# Fitting a minibinder to a PIN domain-containing protein

How does a binder cover a surface where greasy side chains lie among charges? This site on a bacterial PIN domain-containing protein mixes phenylalanine, valine and leucine with acidic and basic residues. Burying nonpolar surface is generally favorable, but polar groups that lose their water need new partners.

Every structure and outcome here comes from prediction, and none from measurement.

Target sequence: MNFVTDTHALLWWFTDSPKISPKASAIFEKCEKGENVIFVPSIVIAEALSIFDKKRISFNFKKLFKEIRESENFVISALDYPILQKMITLKDIPELHDKIIVSTARYLNLPIITKDETLQNLPNIKTIW

Starting binder: MLRKRKSASERRLNPDRISPATFRQYIEILKQLAAHSGGYYREKLRAIAAHMKGQPDYARFLR

Modelled complex:
Amino acid sequence: MNFVTDTHALLWWFTDSPKISPKASAIFEKCEKGENVIFVPSIVIAEALSIFDKKRISFNFKKLFKEIRESENFVISALDYPILQKMITLKDIPELHDKIIVSTARYLNLPIITKDETLQNLPNIKTIW
Amino acid sequence: MLRKRKSASERRLNPDRISPATFRQYIEILKQLAAHSGGYYREKLRAIAAHMKGQPDYARFLR
Repeated sequence: MNFVTDTHALLWWFTDSPKISPKASAIFEKCEKGENVIFVPSIVIAEALSIFDKKRISFNFKKLFKEIRESENFVISALDYPILQKMITLKDIPELHDKIIVSTARYLNLPIITKDETLQNLPNIKTIW
Repeated sequence: MLRKRKSASERRLNPDRISPATFRQYIEILKQLAAHSGGYYREKLRAIAAHMKGQPDYARFLR
């Protein structure tokens, strides 16, 4: 099964954080073994960069981006007109980045890897944590 | 800082582990994305086709 990731899930996986759940960790492990695909909304990449810049963390973002760009297993999902059209119909999602992630997942018809309870409580969207 | 990827990770789909249904869903998503975006998704489709066409029993993924 293929998935969409949110920002924290992606970062916790790539930094080997203990905050990642066993279920989310297993999905990322299967992805690295070539069993499934994880779609990364472009806003997730932008947020990751902003977080590292704000914390002044030295980080080889060029290497990460190259790995994702060349990967069959991790795919960036661009914010394009069809996703923006999905955003128009969303209600009760106050954060812009959450709207984009949810709209991406609905456009692709995929579950979201997320710890965020706001997203977990949304109707008609599948999440896993 | 970053998790080191395991040296055995190939950044590629594994024909022995990915189900035909998961593969077909991925290909349809790439086609959907490619309809509105430039060469990035088309390059992935081309690379995947080149990789997967060489695999035993590839026909199970096309159905």

Each round mutates the incumbent, the best binder so far, which meets the target through an N-terminal loop and two helices.

## Round 1

Do arginine 3 to leucine and leucine 13 to arginine gain or lose affinity?

Result: Neither is predicted, and the incumbent stays. In the loop, Leu3 trades a salt bridge with target Asp16 for packing against target Asn60, Lys63 and Leu64. Arg13 loses backbone hydrogen bonds to target Glu72 and Asn73. The new packing may offset the polar losses.

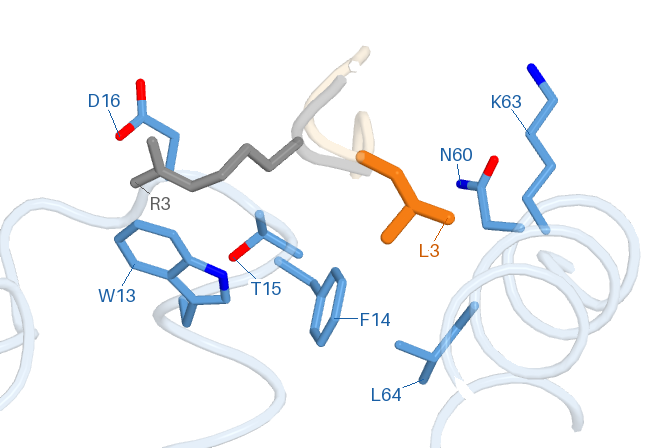
Arginine 3 to leucine, with the old side chain gray, the new one orange, and target residues including Phe14, Asp16 and Leu64 blue. Throughout, dashed lines are the polar contacts of just the one model drawn; some don't hold up in repeat predictions, and the text doesn't count them.

## Round 2

How do glutamine 32 to isoleucine and tyrosine 41 to leucine change affinity?

Result: They are predicted to lower it and are dropped. Gln32 hydrogen-bonds to the target backbone at Tyr107, and Tyr41 does so at Ile76 and Ala78. Neither replacement side chain can make such bonds, a plausible cause, though the variant has no reliable modelled pose.

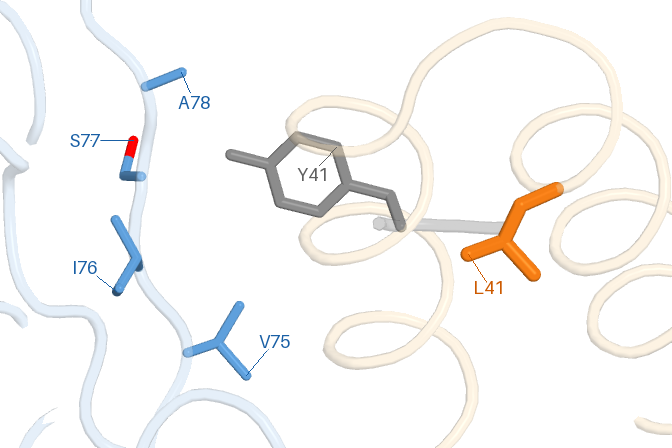
Tyrosine 41 to leucine, overlaid on the earlier pose beside target Val75, Ile76 and Ala78.

## Round 3

Would leucine 2 to arginine, arginine 17 to leucine and leucine 33 to tyrosine make the binder better?

Result: Yes, by prediction, and this becomes the incumbent. On helix 1, Tyr33 keeps leucine's contact with target Leu108, adds target Ala78, Ile83 and Tyr107, and hydrogen-bonds to target Ser77. Leu17 gives up a salt bridge with target Glu35 but removes a like charge beside target Lys33. Arg2 loses contact with target Phe59. Tyrosine's ring and hydroxyl seem suited to its mixed patch, but the credit cannot be divided.

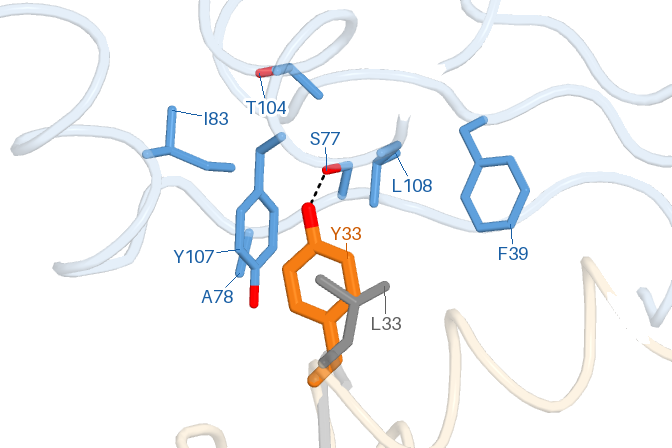
Leucine 33 to tyrosine among target Ser77, Ala78, Ile83, Tyr107 and Leu108.

## Round 4

Are arginine 12, tyrosine 26 and glutamine 32, each changed to glutamate, likely to hurt the interaction?

Result: Yes, the predicted loss is large, and all are discarded. No dependable pose emerges. In the incumbent, Arg12 pairs with target Glu72, and Tyr26 covers target Val37, Phe39 and Val75. Glutamates could bring repulsion to the first spot and bury a charge at the second.

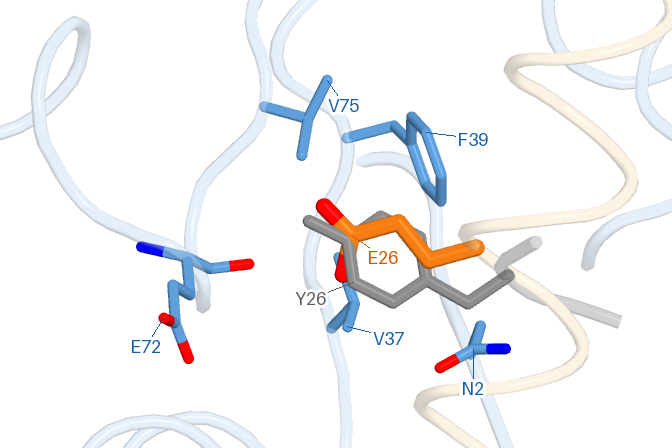
Tyrosine 26 to glutamate, overlaid on the earlier pose near target Val37, Phe39, Glu72 and Val75.

## Round 5

Where does a variant with arginine 5 to valine and tyrosine 41 to glutamine land?

Result: Below the incumbent in the prediction, so it is set aside. Val5 loses arginine's packing against target Phe14 and Phe59. On helix 2, Gln41 loses tyrosine's hydrogen bonds to the backbone of target Ile76 and Ala78. Both replacements may simply be too short.

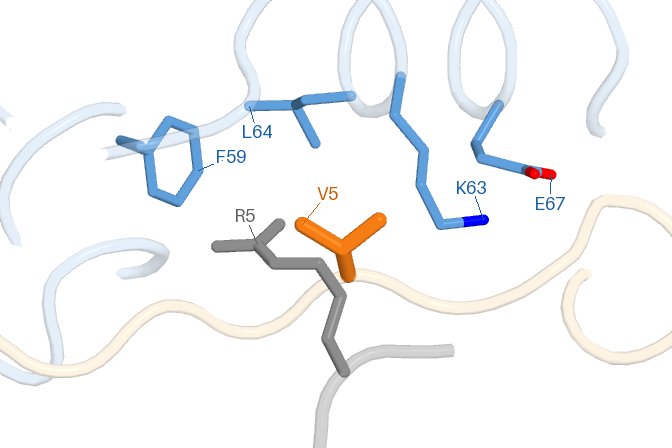
Arginine 5 to valine near target Phe59, Lys63 and Glu67, with the old binder overlaid on the new pose.

## Round 6

Does asparagine 14 to isoleucine gain or lose affinity?

Result: It loses predicted affinity, so Asn14 stays. Asn14 shares a backbone hydrogen bond with target Gly34, whereas Ile14 rests against target Glu72. Other loop residues take over bonding to that glycine, but Lys6 and Arg11 lose their links to target Glu32. The branched side chain appears to rearrange the loop unfavorably.

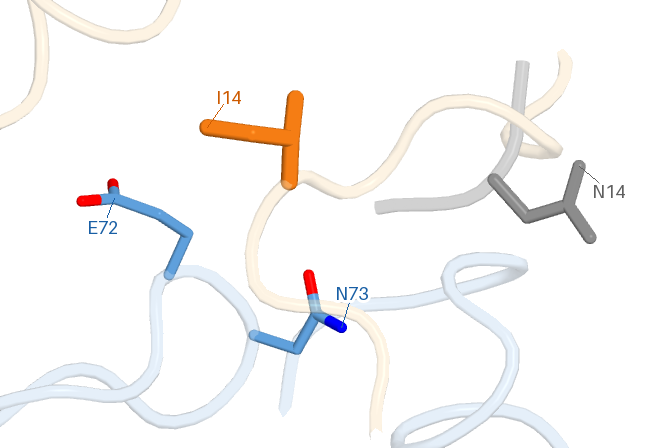
Asparagine 14 to isoleucine near target Glu72 and Asn73, with the old binder overlaid on the new pose.

## Round 7

How do tyrosine 26 to arginine and tyrosine 41 to phenylalanine change affinity?

Result: Computed affinity falls sharply, and neither is kept. The variant cannot be placed with confidence. Arginine would put charge on the nonpolar strand residues under Tyr26, and phenylalanine lacks the hydroxyl that Tyr41 offers the target backbone. Either or both could be responsible.

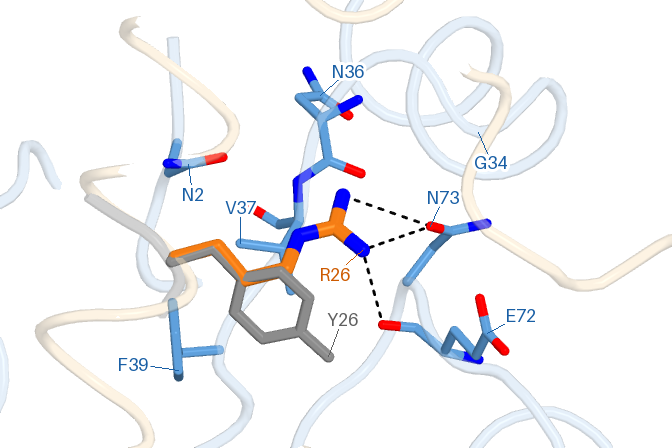
Tyrosine 26 to arginine near target Val37, Phe39 and Glu72.

## Round 8

Would arginine 3 to methionine and isoleucine 29 to valine improve the binder?

Result: Probably not; the prediction is about unchanged, and the incumbent stays. Met3 lets go of target Trp13, while Val29 loses target Leu110 but still meets target Phe39 and Leu108. The lost contacts appear dispensable.

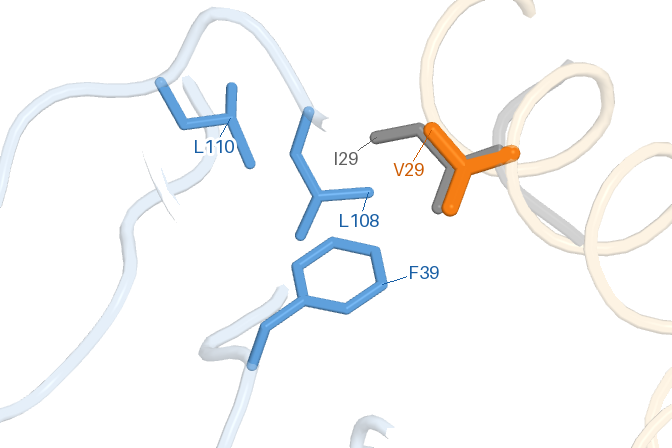
Isoleucine 29 to valine beside target Phe39, Leu108 and Leu110.

## Round 9

Is alanine 49 to arginine likely to hurt the interaction?

Result: No, predicted binding stays about the same, and Ala49 is retained. Neither residue makes lasting contact with the target from this helix 2 position, so the added charge presumably finds no partner there.

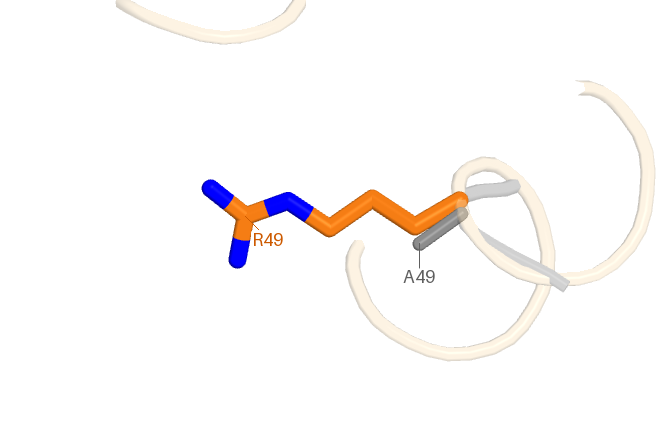
Alanine 49 to arginine, with no target residue near enough to draw.

## Round 10

Where do glutamine 32 to aspartate and histidine 36 to arginine put the design?

Result: Above the incumbent in the prediction, and both carry forward. Gln32 only grazes target Tyr107, whereas Asp32 hydrogen-bonds to it. Arg36 keeps histidine's packing against target Pro82, bonds to the same tyrosine and forms a salt bridge with target Asp80. Together, these helix 1 neighbors seem to outweigh the loss of Ser37's bond to that aspartate and Ile29's contact with target Leu110.

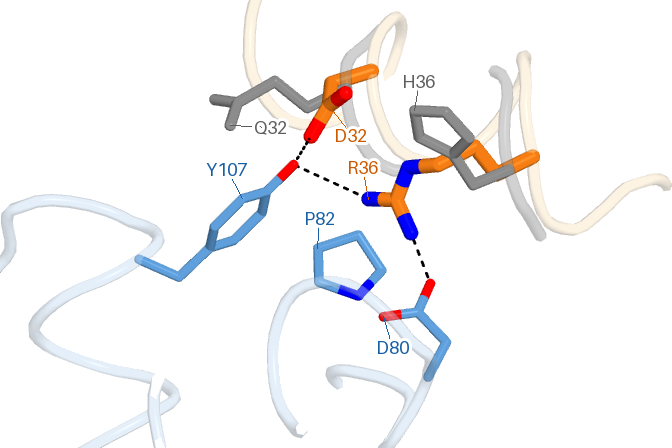
Histidine 36 to arginine and glutamine 32 to aspartate beside target Asp80, Pro82 and Tyr107.

## Round 11

Does serine 37 to histidine gain or lose affinity?

Result: It gains predicted affinity and joins the incumbent. Ser37 now scarcely reaches target Asp80. His37 hydrogen-bonds to it and packs against both it and target Ala78. The larger polar ring probably spans a gap between helix 1 and this target loop.

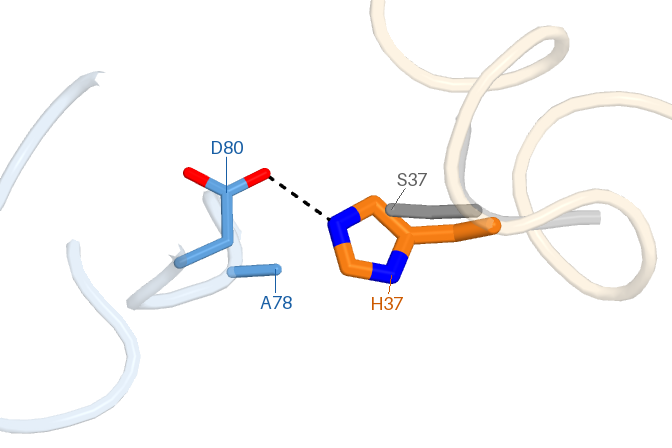
Serine 37 to histidine beside target Ala78 and Asp80.

## Round 12

How does tyrosine 26 to leucine change affinity?

Result: Expected affinity is about unchanged, and Tyr26 stays. Leu26 still covers target Val37 and Phe39, but loses target Val75 and the hydrogen bond to the backbone of target Glu72. Nonpolar cover may matter more here than the hydroxyl, which also fits the charged variants of rounds 4 and 7.

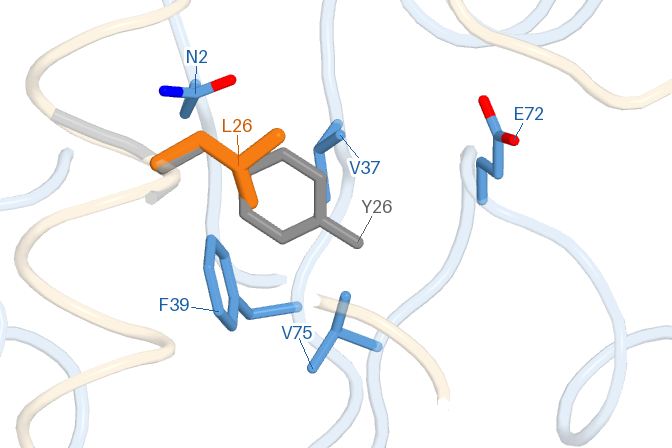
Tyrosine 26 to leucine near target Val37, Phe39, Glu72 and Val75.

## Round 13

Would methionine 52 to phenylalanine make the binder better?

Result: The prediction says yes, and it is adopted. On helix 2, Met52 has no persistent target contact, and Phe52 only brushes target Glu72, against which the binder's Leu13 now packs. These small changes do not clearly explain the gain.

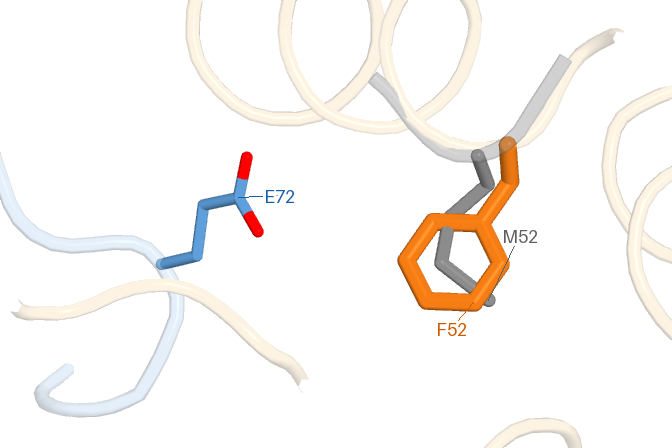
Methionine 52 to phenylalanine near target Glu72.

## Round 14

Are lysine 6 to leucine, tyrosine 33 to leucine and lysine 44 to arginine likely to hurt?

Result: Yes, modelled binding weakens, and none is kept. Leu6 loses a hydrogen bond to the backbone of target Glu32, and Leu33 gives up target Ser77, Ala78 and Leu108. Arg44 preserves lysine's bonds to the target backbone and adds one at Phe74. The losses at position 33 are a plausible cause, echoing round 3, but are not isolated.

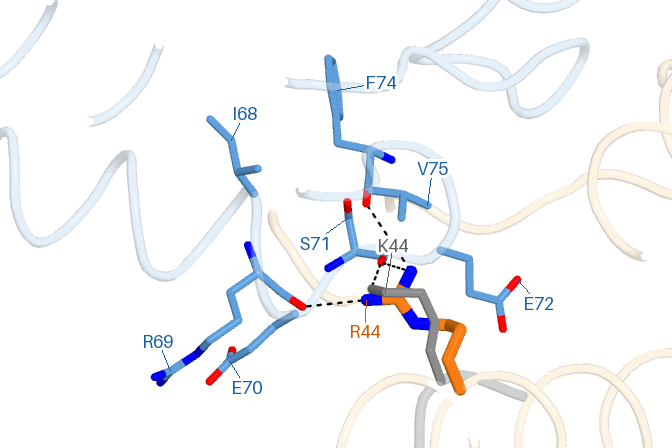
Lysine 44 to arginine beside target Arg69, Ser71, Glu72 and Phe74.

## Round 15

Where does a variant with leucine 13 to glutamine, threonine 22 to valine and lysine 44 to histidine land?

Result: Far below the incumbent in the prediction, so it is discarded. Without a trustworthy pose, only the old contacts offer clues. Leu13 lies against target Glu72 and Asn73, Thr22 bonds to the target backbone at Met1, and Lys44 does so at Arg69 and Ser71. Glutamine is more polar than leucine, valine lacks threonine's hydroxyl, and histidine lacks lysine's reach; any could contribute.

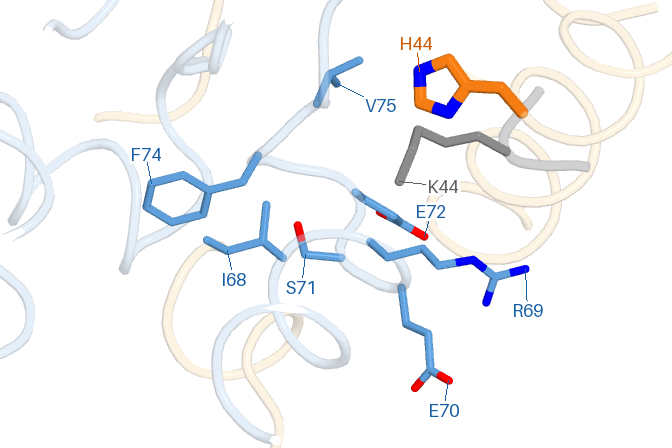
Lysine 44 to histidine, overlaid on the earlier pose beside target Arg69, Ser71 and Val75.

## Round 16

Do arginine 11 to methionine and glutamine 25 to methionine gain or lose affinity?

Result: Neither, as computed, and the incumbent stands. Met11 loses salt bridges with target Glu32 and Glu67 but keeps its packing and its backbone bond to target Glu72. Met25 loses a hydrogen bond to target Asn2. New bonds from Arg5 to target Trp13 and Asp16 may compensate.

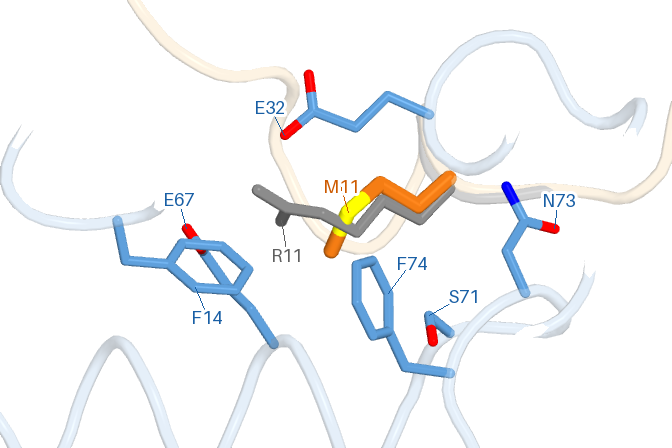
Arginine 11 to methionine among target Glu32, Glu67, Ser71 and Phe74.

## Round 17

How does serine 7 to threonine change affinity?

Result: It is predicted to leave it about the same, so Ser7 remains. Both loop residues merely skim target Glu67, and the extra methyl group apparently has little to pack against.

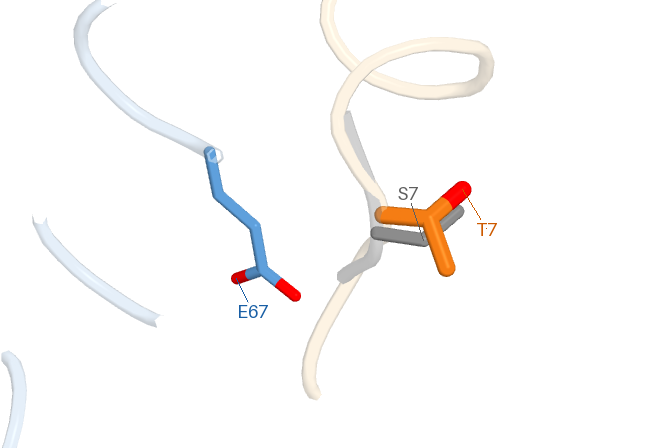
Serine 7 to threonine near target Glu67.

## Round 18

Would alanine 8 to isoleucine, tyrosine 33 to valine and histidine 37 to arginine improve the binder?

Result: Probably not; the prediction is worse, and all are dropped. Ile8 exchanges contact with target Glu70 for target Phe14. Val33 holds none of tyrosine's contacts, and Arg37 keeps histidine's packing without its hydrogen bond to target Asp80. The helix 1 losses probably outweigh anything gained in the loop.

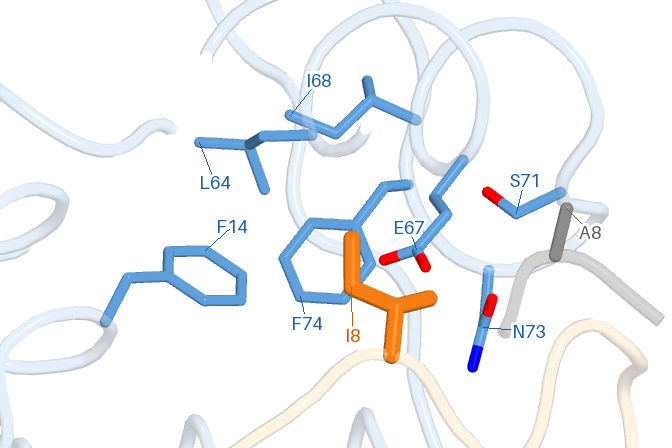
Alanine 8 to isoleucine near target Phe14 and Glu67, with the old binder overlaid on the new pose.

## What does this target want from a binder?

The best design is the incumbent from round 13, predicted to bind far better than the start, with a confidently modelled interface. It carries Arg2, Leu17, Asp32, Tyr33, Arg36, His37 and Phe52.

Final binder: MRRKRKSASERRLNPDLISPATFRQYIEILKDYAARHGGYYREKLRAIAAHFKGQPDYARFLR

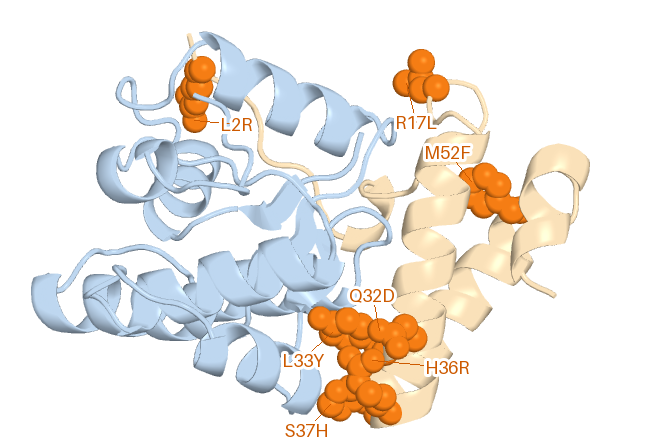
The final complex, with the target pale blue, the binder pale orange and side chains that differ from the start as orange spheres.

The predictions favor nonpolar cover from binder positions 26 and 29 over target Val37, Phe39 and Leu108, with leucine tolerated at 26 and valine at 29. Beside these, they favor Tyr33, which both packs and hydrogen-bonds, and the polar set Asp32, Arg36 and His37 facing target Tyr107 and Asp80. On helix 2, they favor side chains that can donate hydrogen bonds to the target backbone, as Tyr41 and Lys44 do, along with Phe52. Only the gains from His37 and Phe52 are isolated.

The predictions argue against isoleucine at binder position 14 and, on the evidence of combined mutations, against charge at 26, smaller aliphatic residues at 33 and replacing Tyr41. Positions 3, 7 and 49 appear tolerant of the changes tried.